# Fitting a nanobody to a helical surface of aldehyde dehydrogenase

The surface covered by this nanobody was helical, with a hydrophobic patch of leucine and methionine bordered by acidic and other polar side chains. It belonged to a bacterial aldehyde dehydrogenase, of which the sequence shown may be one domain. All structures and binding outcomes were computational estimates, and none was measured.

Target sequence: MNISDETTAKEAIDMWRSKAPKEQLRRIRQAIETLELNQMHYENRGNEKGVIRSENAIDILSQRRMEIESEL

Starting nanobody: QWQLVESGGGLVQAGGSLRLSCTASGFTVSDNIIGWYRQTAGNEREWVAFILTEGKTYYADSVKGRFTISRDNAKNTVYLQMNSLKPEDTAVYYCATAGRVPPGSRRTRVYWGQGTPVTVSS

A model of the two together, with the target as the first chain:
Amino acid sequence: MNISDETTAKEAIDMWRSKAPKEQLRRIRQAIETLELNQMHYENRGNEKGVIRSENAIDILSQRRMEIESEL
Amino acid sequence: QWQLVESGGGLVQAGGSLRLSCTASGFTVSDNIIGWYRQTAGNEREWVAFILTEGKTYYADSVKGRFTISRDNAKNTVYLQMNSLKPEDTAVYYCATAGRVPPGSRRTRVYWGQGTPVTVSS
Repeated sequence: MNISDETTAKEAIDMWRSKAPKEQLRRIRQAIETLELNQMHYENRGNEKGVIRSENAIDILSQRRMEIESEL
Repeated sequence: QWQLVESGGGLVQAGGSLRLSCTASGFTVSDNIIGWYRQTAGNEREWVAFILTEGKTYYADSVKGRFTISRDNAKNTVYLQMNSLKPEDTAVYYCATAGRVPPGSRRTRVYWGQGTPVTVSS
């Protein structure tokens, strides 16, 4: 699953719901890190749309992370 | 309040070594990706190396085997050890990270240091 925008972030969250909470957190952490790498490259090249798209996906994933953490 | 400050740049002869430092304030280096980029006059800034939160490292092909990125969490500092330096390595070196500041911000920003110049002479 390539996670690059809000839509793919939501699809990944839904796909992961059947996994144990710690596994969901692990996948979320890895996805956010990949998006942050992409943001650094987009920003370096002046690609503002790419920065914003990555930022929106990170926001979705971060909200899901907080939901899971609150239930542990 | 997130800041990155590079240091350690200077003049070195080809074949020599230099260690750059990137000291962070406002955040913890082990909780964030830290990268090194470099820029020569008239060119785009190019990626050099990354260190990920779990400690895994990645390098541009042009520096593999010669440069090593590492971090010292006690000093909140990331290093770039540059060995076997070539004149082509002459550039201003920048460290960078991505994060959300202030806490609770919905916007992620990429933060850059001011840069430290490195000159490799023949």

Residues were numbered sequentially along each chain, without an antibody numbering scheme. At the start, binder I33 in CDR1, F50 in CDR2 and A98 in CDR3 gathered around the patch formed by target L37 and M40. The framework met target H41, E43 and N44, while CDR3 arginines paired with target E55 and D59. Each step made several swaps in the incumbent, the best binder so far.

## Step 1

With A98->F + R107->H, the binder was predicted to bind far less avidly than the starting design, which remained the incumbent. Binder A98 had rested against target E36 and M40, and binder R107 had formed a salt bridge with target E55. The variant could not be placed reliably. A bulky ring may have crowded the patch, or the largely neutral histidine may have lost the ion pair.

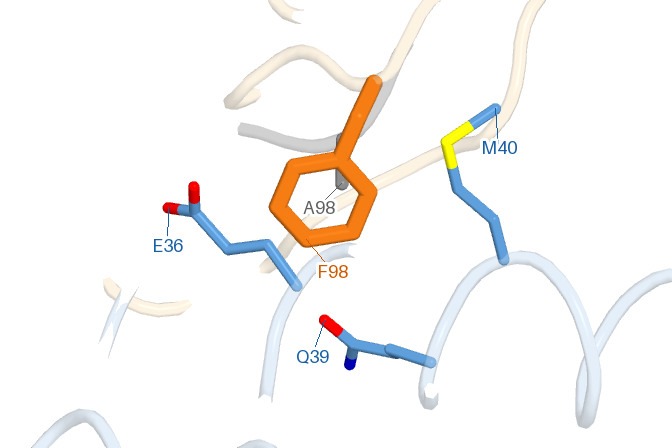
A98->F is shown near target E36, Q39 and M40, with the old side chain gray, the new one orange and target residues blue. Dashes in these pictures mark polar contacts in a single prediction; the text follows the consensus of the predictions, so the two can differ.

## Step 2

The I33->V + A98->K + R106->S variant showed reduced binding in the prediction and was dropped. Binder I33 had spanned target E33, E36, L37 and M40, whereas the shorter valine reached only the first. Binder K98 added a hydrogen bond to target Q39, but binder S106 touched target D59 without the former salt bridge, and binder W112 lost its hydrogen bond to target E43. Thinner coverage of the patch plausibly contributed.

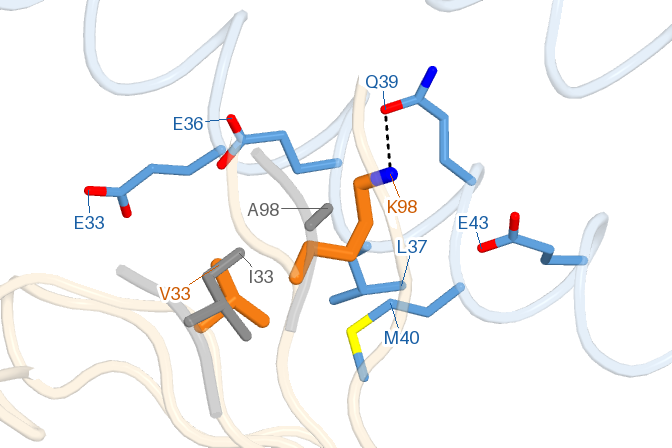
A98->K and I33->V are shown with target E33, E36, L37, Q39 and M40.

## Step 3

The F50->L + T97->S + T108->S change was predicted to hurt binding severely, and the incumbent stayed. Binder F50 had covered target L37, M40 and H41, while binder T97 had only grazed the methionine. Binder T108 had lain against target Q39, its backbone hydrogen-bonded to target E55. All three side chains shrank, perhaps loosening the fit, but no dependable complex emerged to show this.

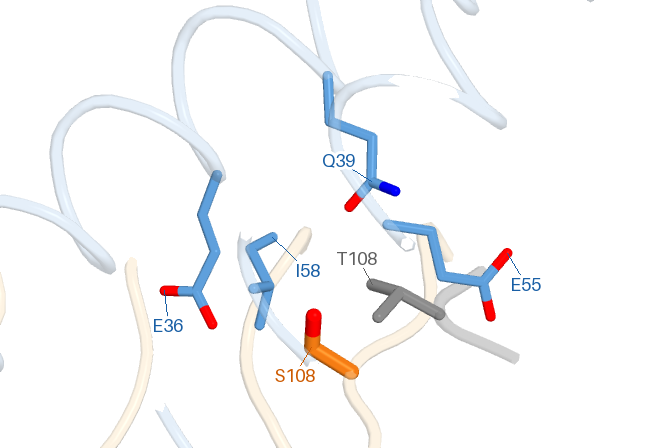
T108->S is shown with target E36, Q39, E55 and I58.

## Step 4

Computationally, the binder carrying I33->F + L52->H + R100->I bound very unfavorably compared with the incumbent and was discarded. Binder I33 had sat on the patch, binder L52 had touched target E33, and binder R100 had paired with target D59. The new arrangement was uncertain, so crowding by phenylalanine and loss of the arginine's charge remained only possible causes.

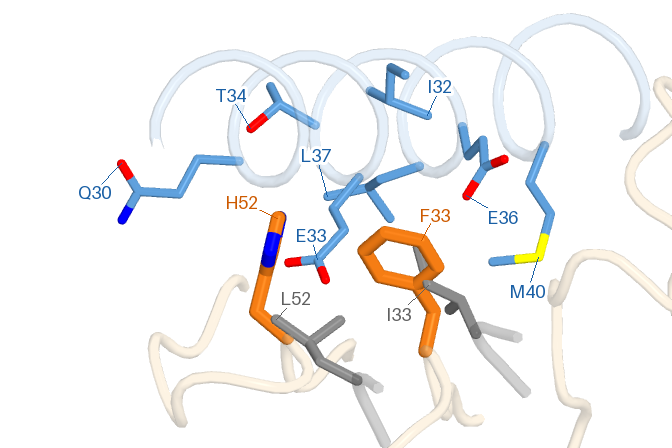
I33->F and L52->H are shown near target E33, E36, L37 and M40.

## Step 5

With Y58->E + A98->V + R106->T, the binder was expected to bind more avidly, and it became the incumbent. Binder T106 replaced the salt bridge to target D59 with a hydrogen bond and also nestled against target S62. Binder V98 kept contact with target E36 but left target M40, which binder Y37 now touched. Binder R100 gained a salt bridge to target E36, while binder position 58 had no stable contact before or after.

Threonine offers both a hydroxyl and a methyl group, which may have suited this polar border, although no swap was tested alone.

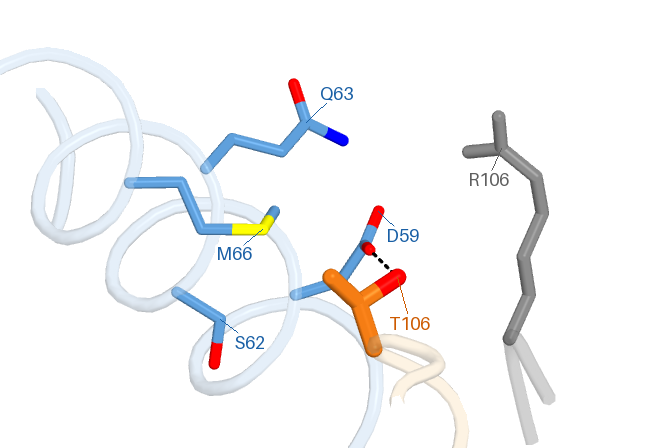
R106->T is shown by target D59, S62, Q63 and M66, with the old binder laid onto the new pose.

## Step 6

The G35->Y + F50->W + E54->D variant showed greatly reduced computed binding and was not kept. Binder G35 had scarcely reached target M40, whereas tyrosine lay against target L37 and M40 and hydrogen-bonded to the backbone of target E36. However, binder W50 retained only target L37, binder I33 lost target E36 and M40, and binder D54 lacked the glutamate's salt bridge to target R29. The larger rings may have displaced their neighbors.

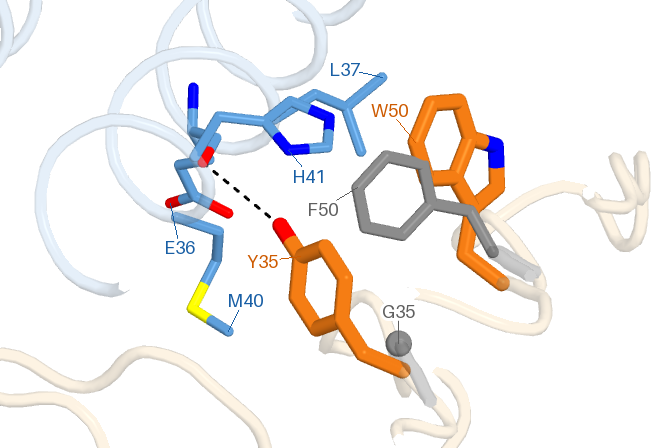
F50->W and G35->Y are shown with target E36, L37, M40 and H41.

## Step 7

The G35->V + T97->V change hurt modelled binding badly, leaving the incumbent in place. Both original residues had only brushed target M40. Binder V35 now pressed against it, while binder V97 made no lasting contact, and binder I33 and Y37 both lost the methionine. As in step 6, a side chain at binder position 35 seemed to occupy room that the target needed.

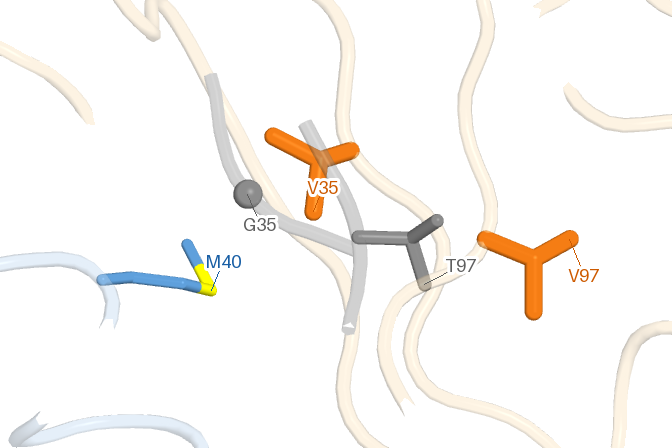
G35->V and T97->V are shown with target M40.

## Step 8

Computationally, the binder carrying L52->Y + T53->S + E54->S bound comparably to the incumbent, which was retained. Binder L52 had touched target L37 in the incumbent, whereas tyrosine met target E33. Binder S54 gave up the salt bridge to target R29, but binder S53 hydrogen-bonded to that arginine as well as to target E33. These exchanges may have balanced out.

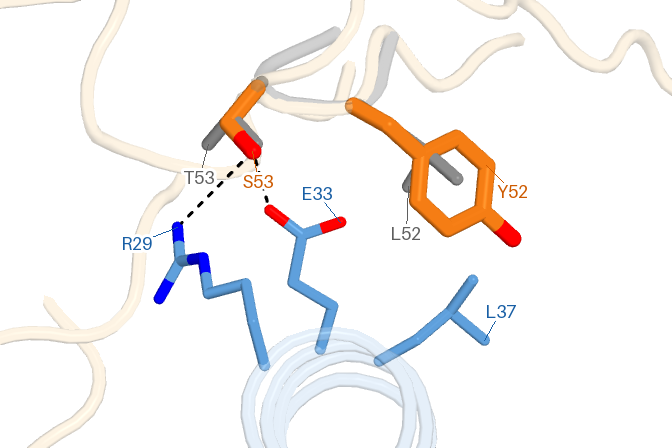
T53->S and L52->Y are shown with target R29, E33 and L37.

## Step 9

With F50->Y + T53->S, the binder was predicted to bind more avidly, and both swaps were carried forward. Binder S53 preserved the side-chain and backbone hydrogen bonds to target E33 without threonine's packing. Binder Y50 touched only target L37, where phenylalanine had also reached target M40 and H41. The contacts did not explain the gain.

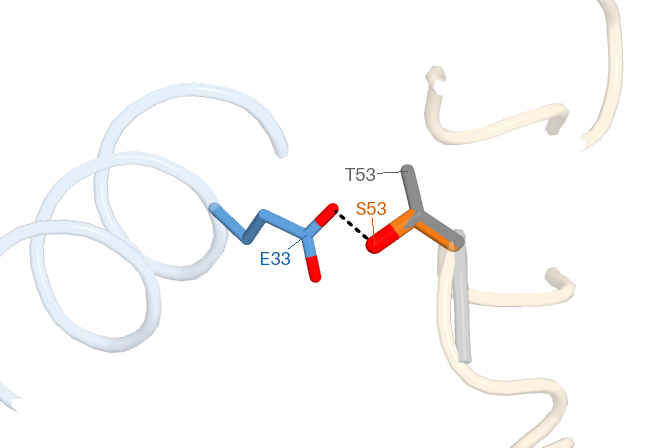
T53->S is shown with target E33.

## Step 10

The Y50->F + R100->P variant showed reduced predicted binding and was set aside. Either ring at binder position 50 lay against target L37. Binder R100 no longer had a stable partner in the incumbent, and proline found none. Loss of the tyrosine hydroxyl or a change in loop shape could have mattered, but the contacts gave no clear cause.

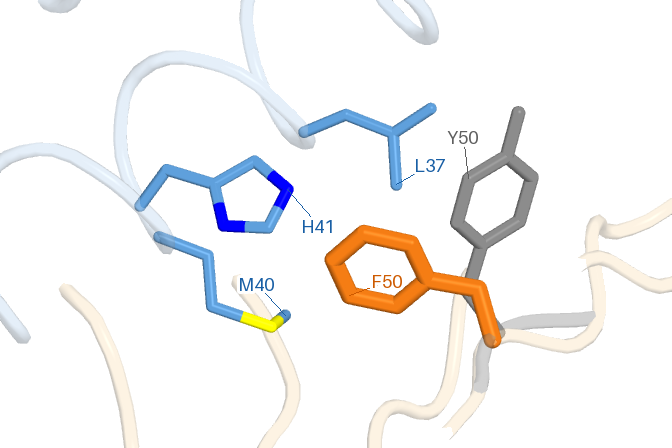
Y50->F is shown with target L37, M40 and H41.

## Step 11

The N32->H + E54->S change was computed to hurt binding greatly, so the incumbent stood. Neither binder position held a consistent target contact before or after, and target M40 merely traded binder A96 for binder V98. So small a shift did not account for the loss, which may have arisen indirectly through loop conformation.

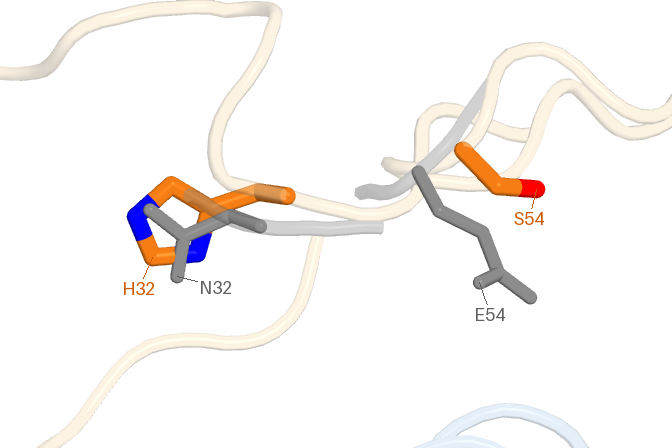
E54->S and N32->H are shown with no target residue close enough to draw.

## Step 12

Computationally, the binder carrying I33->L + Y50->F + P102->S bound unfavorably compared with the incumbent and was dropped. Binder L33 covered the same target residues as isoleucine, binder F50 still met target L37, and binder position 102 remained without a steady partner. Binder L52 shifted from target L37 to target E33. The contacts offered little explanation, though Y50->F had also accompanied the decline in step 10.

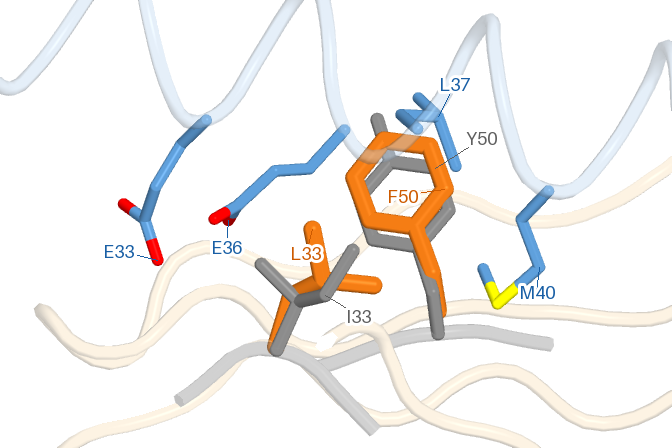
I33->L and Y50->F are shown with target E33, E36, L37 and M40.

## Step 13

With N32->H + Y50->F + P102->S, the binder was expected to bind far less avidly, and the incumbent was kept. Contacts at the swapped positions were unchanged, but binder A96 left target M40 and binder T108 lost its backbone hydrogen bond to target E55. Both variants containing N32->H had fallen sharply, suggesting that the asparagine helped shape CDR1.

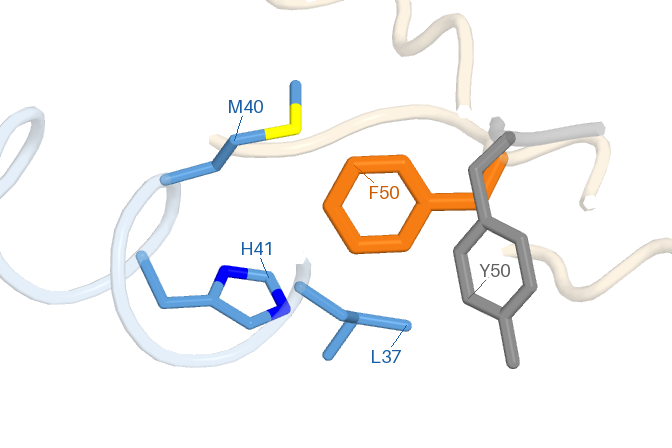
Y50->F is shown with target L37, M40 and H41.

## Step 14

The I33->L + E54->S + R100->P variant showed improved predicted binding and became the incumbent. Binder L33 maintained contact with target E33, E36, L37 and M40, while binder positions 54 and 100 still had no stable partners. Binder T106 extended its packing to target Q63 and M66, perhaps because proline reshaped CDR3. Binder T108 again lost its backbone bond to target E55, so that bond appeared dispensable.

Each of these swaps had appeared in a losing variant, accompanied by Y50->F or N32->H. Their success together cast further suspicion on those companions.

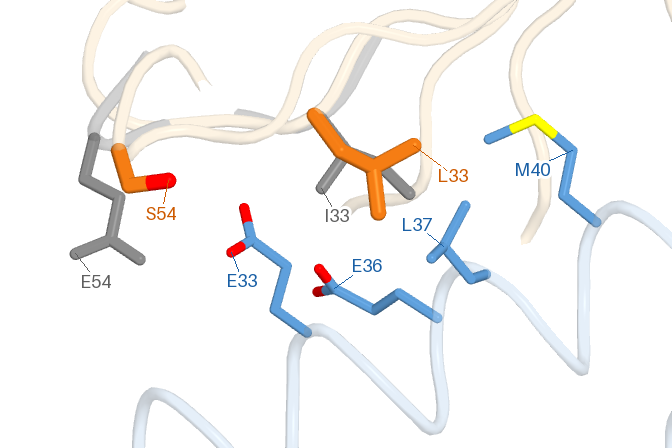
I33->L and E54->S are shown with target E33, E36, L37 and M40.

## Step 15

The L52->K + V98->T + R109->L change was predicted to hurt binding severely and was not adopted. Binder K52 still touched target E33, binder T98 added a hydrogen bond to the backbone of target E36, and binder position 109 continued to skim target Q39. Elsewhere, binder L33 lost target E33, and binder T106 withdrew from target Q63 and M66. The new polar bond apparently could not offset the poorer packing.

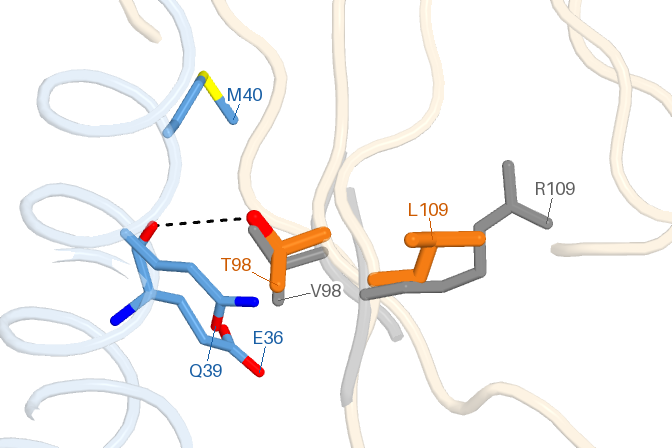
V98->T and R109->L are shown with target E36, Q39 and M40.

## Step 16

Computationally, the binder carrying L33->I + T97->Y + R107->G bound very unfavorably compared with the incumbent, which stayed. No trustworthy bound arrangement was found. Isoleucine had covered the patch in earlier incumbents, making the other swaps likelier causes. Tyrosine added bulk where binder T97 had just grazed target M40, and glycine removed the side chain that had touched target D59 and formed a salt bridge with target E55.

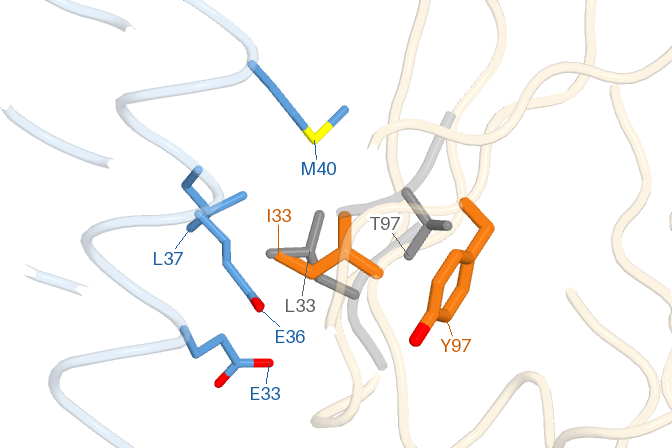
L33->I and T97->Y are shown with target E33, E36, L37 and M40.

## The final design and what the target favored

The best design came from step 14 and carried I33->L + F50->Y + T53->S + E54->S + Y58->E + A98->V + R100->P + R106->T. Its interface was modelled with confidence, and its predicted binding was far better than that of the start.

Final nanobody: QWQLVESGGGLVQAGGSLRLSCTASGFTVSDNLIGWYRQTAGNEREWVAYILSSGKTEYADSVKGRFTISRDNAKNTVYLQMNSLKPEDTAVYYCATVGPVPPGSTRTRVYWGQGTPVTVSS

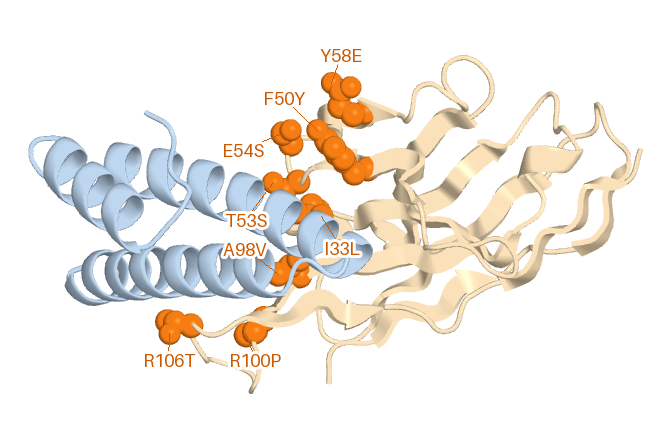
The final complex is shown with the target pale blue, the binder pale orange and side chains that differ from the start as orange spheres.

Around target E36, L37 and M40, the predictions favored moderate hydrophobic bulk in the binder: leucine or isoleucine at 33, valine at 98 and tyrosine at 50, supported by A96 and V110. Binder framework residues Y37, R45, W47 and W112, which were never varied, held the stretch from target M40 to N44.

At the acidic borders, they favored small hydroxyl-bearing side chains, with binder S53 facing target E33 and binder T106 facing target D59, along with positively charged binder R107 opposite target E55.

They disfavored variants that filled the space at binder G35, put aromatic rings at binder positions 33, 97 or 98, changed binder N32 to histidine, returned binder Y50 to phenylalanine or removed binder R107. Because the swaps always came in groups, each preference remained an inference. Overall, the predictions favored covering the hydrophobic patch without crowding it while giving its acidic border polar partners.